# Side-chain swaps in a minibinder against a Coxiella GGDEF domain-containing protein

Target, a GGDEF domain-containing protein from Coxiella: MSVFLLDLNNFKAVNDNYGHRAGDQLLKKTTHRITSSARKRDLFFRIEGDEFLYLAFHDDASSIKEAEQSLLKKLESILRELEPKTGHFSIGYQTGPIKDIKMLISKADEAMYIDKQRSKSIY

Starting binder: MTANEVFTRIMRRLGFDPEAGHLRLESDDEEERRRSFEIAIRLARALGATDEELDEFRRAFNQ

Predicted structure:
């Protein structure tokens, strides 16, 4: 399986500048766009306000890397469409066995944090 | 409650509010339905579902 963590980097700024209703609308739109493009067997969860977890289940071990990269590109495209309203986003991901899901989430979180730092390096 | 509804409730208790995706727990294809249940129960267990929650999920799956 592949685990993807998504963070709407500017969610707090949206709430502070435009109110909590605007932040809620951003979350609903993000959820709708990802849900409408999700594969039937994939799962998508909200975690703690502005974080999302996407779980992809692979049927064939020989195509896992290709499926992982295809999904990454799809999620990036969706979040980039929403960028004028979110500002910036971060994605971290990790692939591994279902039994290791807690460790996969932890590794994806580390990767997402690194991605977040890189986007801030461009002033 | 359907198997999908039981799974959703378990996941919410574990801190994961489901937004999308329907494992094929109600498929007419028995192989797809069983495979989907095996994935879902393994995921729920790995995230910390209790034995009682997993038993309820199995009962809902078997009707």
């Amino acid at each position: 399986m592949s685990v993807f963590l998504l963070d709407l980097n500017n969610f707090k700024a949206v709430n502070d500048n435009y109110g909590h209703r605007a932040g809620d609308q951003l979350l609903k739109k993000t959820t709708h766009r990802i849900t409408s493009s999700a594969r039937k067997r994939d799962l998508f969860f909200r975690i703690e306000g502005d974080e999302f977890l996407y779980l992809a289940f692979h049927d064939d071990a020989s195509s896992i890397k290709e499926a992982e990269q295809s999904l990454l590109k799809k999620l990036e495209s969706i979040l980039r469409e929403l960028e004028p309203k979110t500002g910036h986003f971060s994605i971290g991901y990790q692939t591994g066995p279902i039994k290791d899901i807690k460790m996969l989430i932890s590794k994806a979180d580390e990767a997402m944090y690194i991605d977040k730092q890189r986007s801030k390096s461009i002033y | 409650m359907t198997a999908n509804e039981v799974f959703t409730r378990i996941m919410r208790r574990l801190g994961f509010d489901p937004e999308a995706g329907h494992l094929r727990l109600e498929s007419d294809d028995e192989e797809e339905r069983r495979r989907s249940f095996e994935i879902a129960i393994r995921l729920a267990r790995a995230l910390g579902a209790t034995d009682e929650e997993l038993d309820e999920f199995r009962r809902a799956f078997n009707q």

Nothing was measured in the lab: the structures and the effect of every change are computed predictions.

## R42→D and L43→R

In the binder's third helix, R42 rested on target I98, and L43 lay against target L55, I98 and I101. After R42→D and L43→R, the binder was predicted to hold on more loosely than the starting design, which remained the current lead. The variant could not be placed reliably. Charges probably suited this greasy patch poorly, though the step did not separate the swaps.

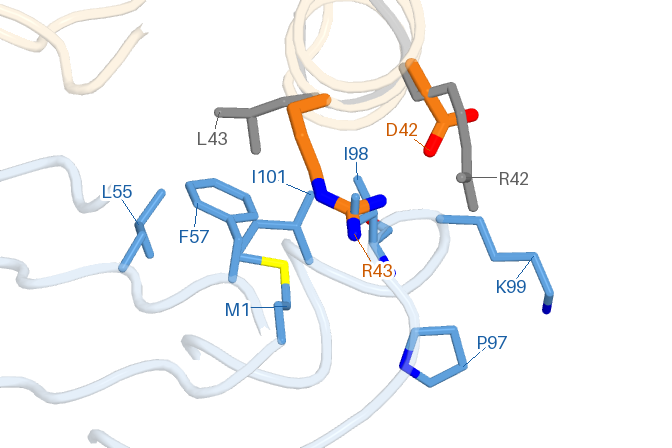
Binder L43→R and R42→D, overlaid on the earlier pose near target L55, I98 and I101, with old side chains gray, new ones orange and target residues blue. Each close-up shows one of several predicted models, with close polar atoms joined by dashes; a bond that most other predictions lack is treated as absent in the text.

## F7→I, E19→P and L47→F

Binder F7 touched target L43, and binder L47 touched target I101. E19, in the binder's strand, lay across target T31, F44, F45 and R46, with a backbone hydrogen bond to F44. Together, the swaps were predicted to weaken binding and were dropped. I7 made no lasting contact, F47 met target I105 instead, and P19 lost the hydrogen bond. Proline has no amide hydrogen to donate, a plausible contributor.

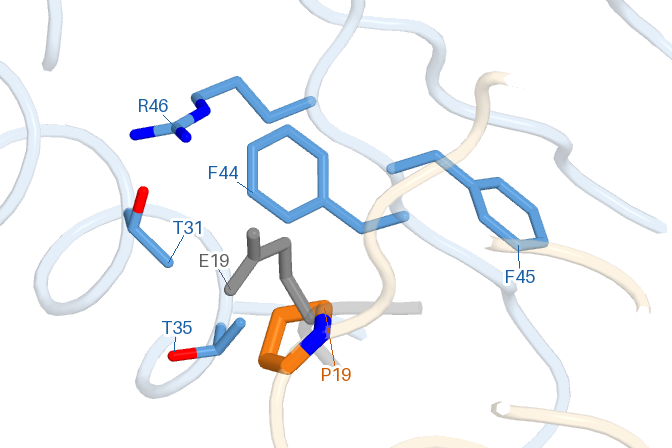
Binder E19→P beside target T31, T35, F44, F45 and R46.

## R42→Y and L47→K

This step again replaced binder R42 and L47, which sat on target I98 and I101 respectively. The computed outcome was a large loss of binding, with no dependable pose. A lysine facing isoleucine may have been costly, but the tyrosine could have shared the blame.

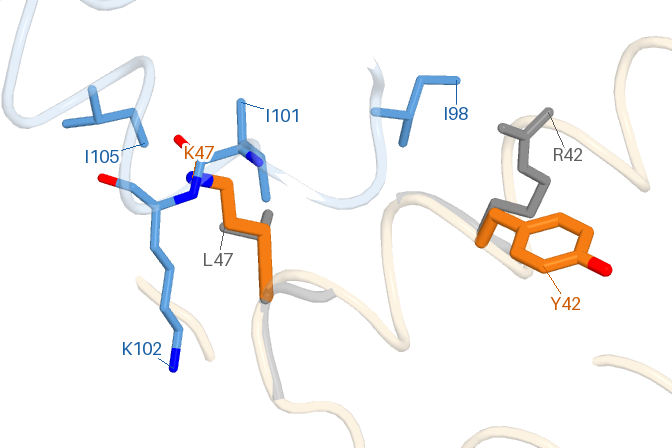
Binder R42→Y and L47→K, overlaid on the earlier pose near target I98, I101, K102 and I105.

## E19→L

Here only binder E19 changed, the strand residue spanning target T31 and F44 through R46. Following E19→L, the binder was predicted to bind more strongly, and it became the current lead. Leucine kept those contacts and the backbone bond to F44, and also reached target F52. A nonpolar side chain probably fitted among these aromatic rings better than a carboxylate, which is expensive to strip of water.

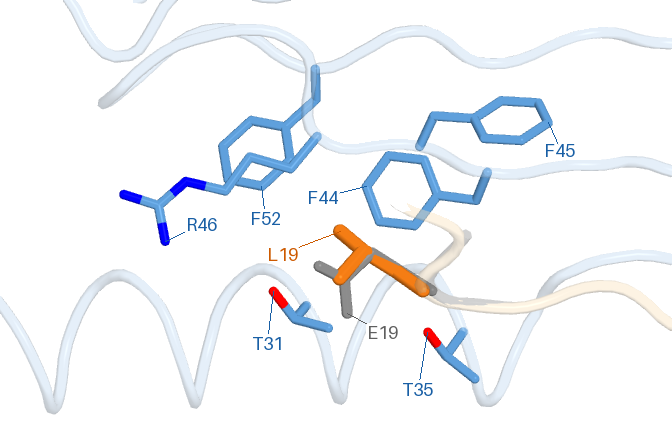
Binder E19→L among target T31, F44, F45, R46 and F52.

## R35→E, S36→A and A40→Y

In the current lead's third helix, R35 formed a salt bridge with target D59 but sat near the like charge of target R41. Binder S36 and A40 had no stable contacts. The prediction was improved binding, and all three swaps were carried forward.

E35 reversed the electrostatics, pairing with target R41 while lying near D59. A36 still made no lasting contact, and Y40 settled on target L43, which binder F7 left. The tyrosine's packing or alanine's liking for helices could have helped, but no swap could be credited alone.

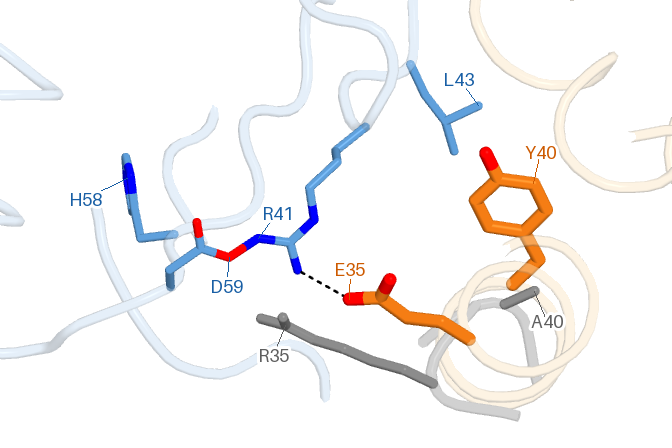
Binder R35→E and A40→Y with target R41, L43 and D59.

## N4→S and G15→W

Binder N4, in the first helix, had no regular partner, and G15, in the following loop, only grazed target R46 and I47. With N4→S and G15→W, the binder ended up binding better in the model and took over as the current lead. Binder F7 returned to target L43, but neither new side chain added a firm contact, so the gain had no clear explanation.

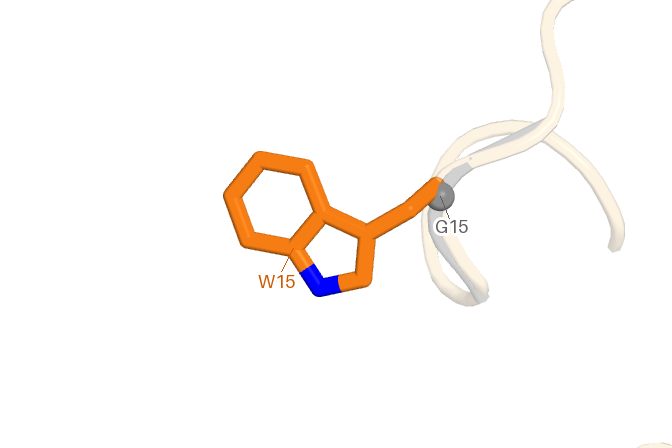
Binder G15→W, with no target residue close enough to draw.

## A20→E, Y40→V and L47→K

Binder A20 touched target T35 and hydrogen-bonded to the backbone of target F44. Binder Y40 covered target L43, and binder L47 met target I101. After these swaps, the binder was expected to hold on far more loosely than the current lead. No reliable pose emerged. L47→K had now appeared in two large losses, although crowding from the glutamate or removal of the tyrosine could also have mattered.

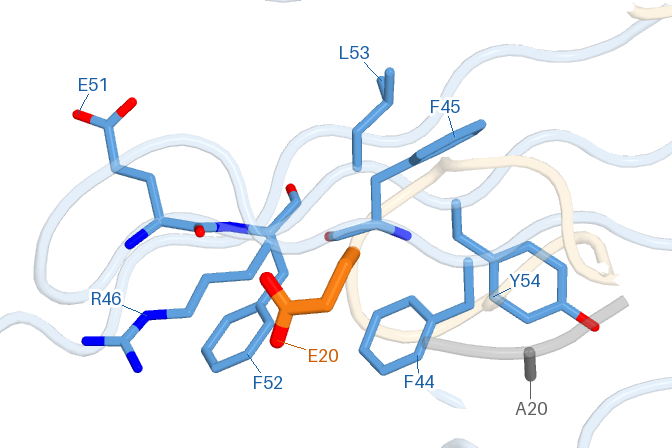
Binder A20→E, overlaid on the earlier pose near target F44, F45, R46 and F52.

## G21→A

G21, in the loop just after the binder's strand, merely brushed target D42 and L43. G21→A was predicted to weaken binding. The alanine found no lasting partner, binder A20 lost its backbone bond to target F44, and binder F7 left target L43. Glycine may have allowed a backbone turn that kept the strand seated.

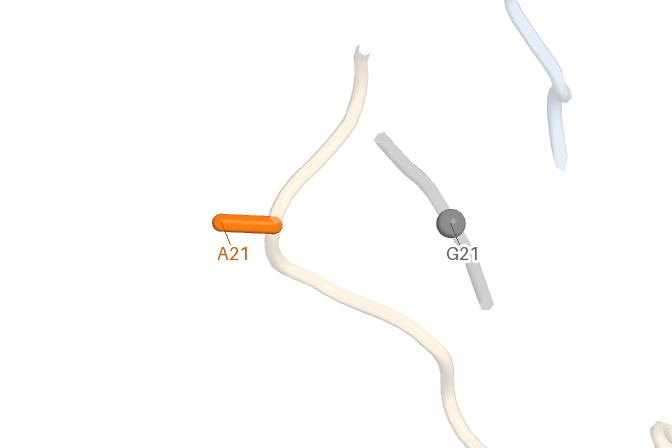
Binder G21→A, with the old binder overlaid on the new pose and no target residue close enough to draw.

## L19→S

Binder L19 lay against target T31, F44, F45, R46 and F52. The predicted outcome of L19→S was a large loss of binding. Serine kept the backbone bond but packed only against F44, and neighboring binder A20 lost its own bond to that residue. Evidently a small polar side chain left too much of this surface uncovered.

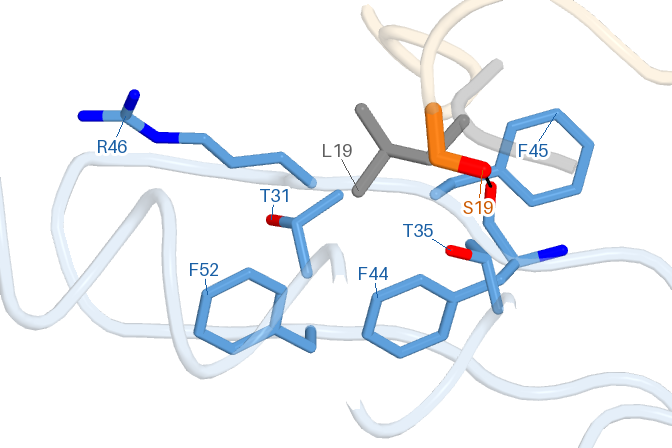
Binder L19→S beside target T31, F44, F45, R46 and F52.

## L19→F, E35→R and L47→I

In the current lead, L19 filled the site by target F44 and F52, E35 paired with target R41, and L47 touched target I101. Following these swaps, the binder was computed to bind much more weakly. F19 kept the backbone bond but stopped packing on F44, R35 faced the like-charged R41, and the binder's new I47 still reached I101. An oversized ring or charge repulsion might have been responsible; neither was isolated.

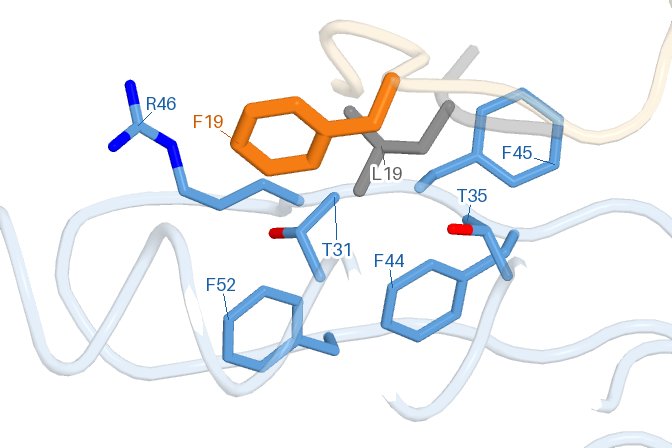
Binder L19→F among target T31, F44, F45, R46 and F52.

## I39→V

I39, in the binder's third helix, leaned on target F57. The prediction for I39→V was essentially unaltered binding, and the current lead kept its isoleucine. Valine reached the same ring, suggesting that the extra carbon contributed little.

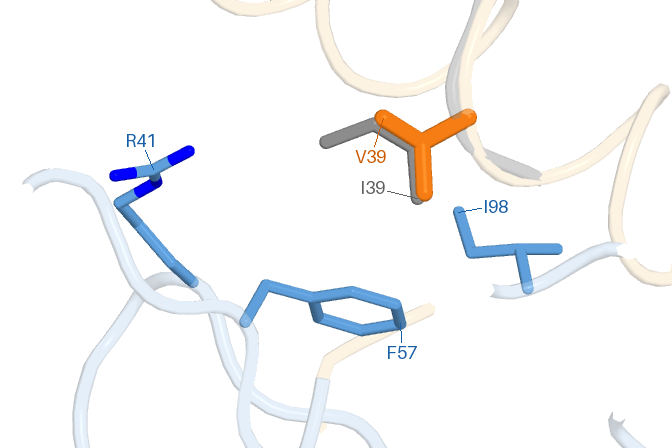
Binder I39→V near target R41, F57 and I98.

## F16→G and E35→K

Binder F16 reached from its loop to target F45, I47, L53 and I105, while binder E35 paired with target R41. With these swaps, the binder ended up binding far worse in the model. Glycine only skimmed the surface, and K35 sat near the positive R41. Binder F7 and W15 moved onto target F45, and W15 onto L53 too, without rescuing the result. Losing the ring from a hydrophobic pocket seemed the likelier cause, though the charge reversal came with it.

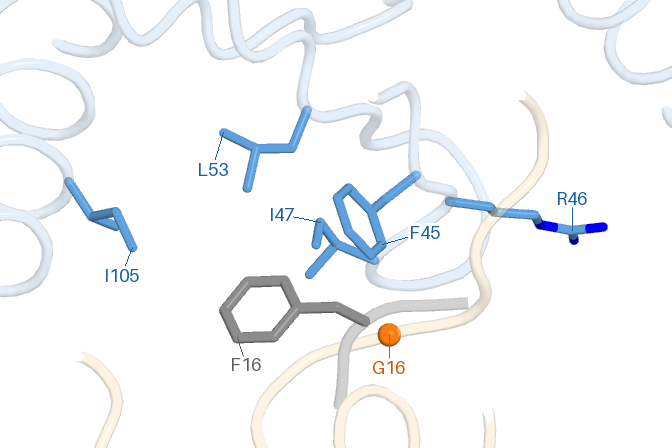
Binder F16→G beside target F45, R46, I47, L53 and I105.

## P18→I, L19→I and E32→D

Binder P18 rested on target F45, binder L19 covered the site around target F44 and F52, and binder E32 formed a salt bridge with target K40. After these swaps, the binder was predicted to hold on far more loosely than the current lead. The pose shifted: neither isoleucine kept a contact, D32 only grazed target R41, and binder M11 and F16 left F45. The strand may have needed particular side-chain shapes, beyond simple greasiness, but the shorter acid could have contributed too.

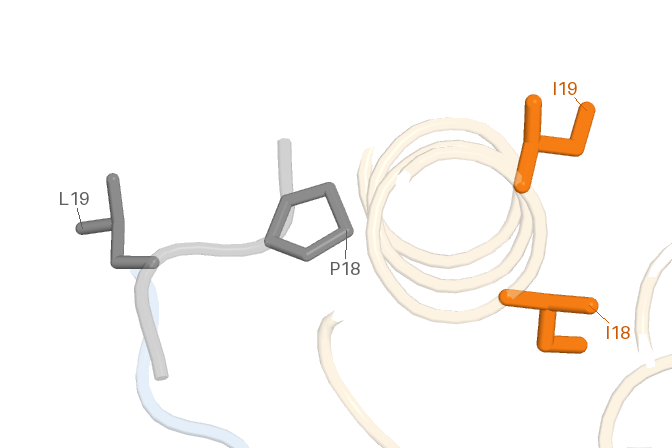
Binder L19→I and P18→I, with the old binder overlaid on the new pose and no target residue close enough to draw.

## L43→K

This step changed only binder L43, which nestled against target L55, I98 and I101. L43→K was predicted to weaken binding greatly, and no trustworthy pose remained. Taken with the earlier arginine variant, this suggested that the nonpolar patch could not accommodate a positive charge.

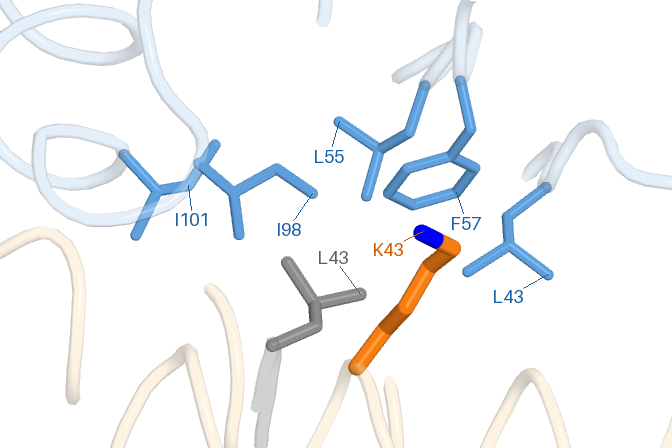
Binder L43→K near target L43, L55, F57, I98 and I101.

## L43→I, L47→W and G48→D

Binder L43 sat on target L55, I98 and I101, binder L47 on I101, and binder G48 just brushed target K102. The computed outcome was a loss of binding. W47 spread over target L53, I101, K102 and I105, and D48 formed a salt bridge with K102. However, I43 traded L55 and I98 for target F57, binder F16 lost I105, and binder A46 left target K99. The new contacts may have come at the expense of better ones.

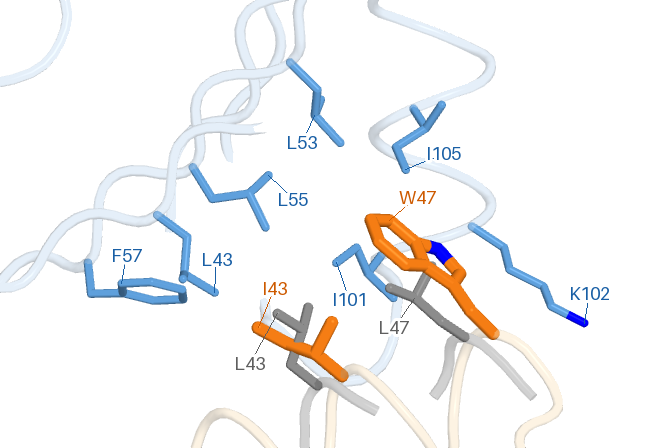
Binder L43→I and L47→W among target L53, L55, F57, I101, K102 and I105.

## E35→K

Binder E35 paired with target R41 and lay near target D59. Following E35→K alone, the binder was predicted to bind about as strongly as before, and the current lead stayed. Lysine made no stable contact, and binder E32 lost its salt bridge to target K40. Both charge pairs therefore looked dispensable, which pointed to F16→G as the main cause of the earlier loss with K35 and cast doubt on R35→E as the source of the earlier gain.

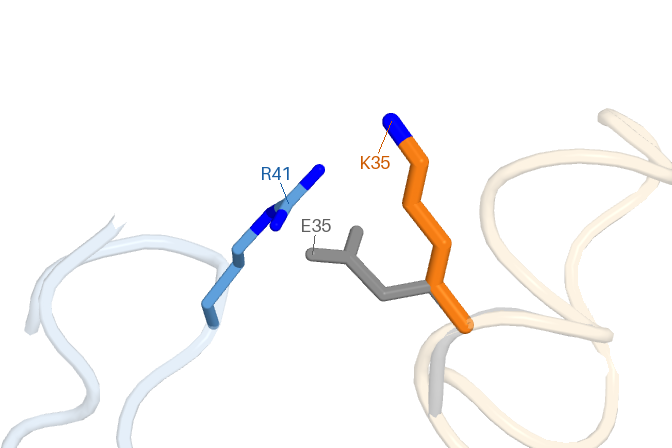
Binder E35→K near target R41.

## The resulting design

The best design carried N4→S, G15→W, E19→L, R35→E, S36→A and A40→Y. It was predicted to bind far better than the starting binder, with a confidently modelled interface.

Final binder: MTASEVFTRIMRRLWFDPLAGHLRLESDDEEERREAFEIYIRLARALGATDEELDEFRRAFNQ

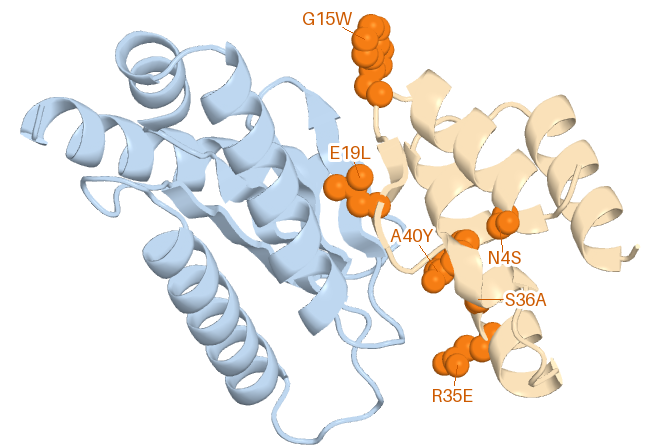
The whole final complex, with the target pale blue, the binder pale orange and the side chains changed from the start as orange spheres.

## What this target wanted

The predictions favored a short binder strand, D17 to A20, hydrogen-bonded to the backbone of target F44 and R46. Leucine at binder position 19, reaching target F52, was the only gain traced to a single swap. They also favored glycine at binder position 21 and, by inference, the F16 ring against target F45, I47, L53 and I105.

On the binder's third helix, they favored leucine at 43 against target L55, I98 and I101. Leucine at 47 and tyrosine at 40 belonged to the best design but were never tested alone, while position 39 accepted isoleucine or valine.

The changes to avoid were a positive charge at binder position 43, and probably at 47, a small polar residue at 19, and stripping the side chain from 16. Overall, the predictions favored well-fitted nonpolar packing and an intact strand pairing over salt bridges or added bulk.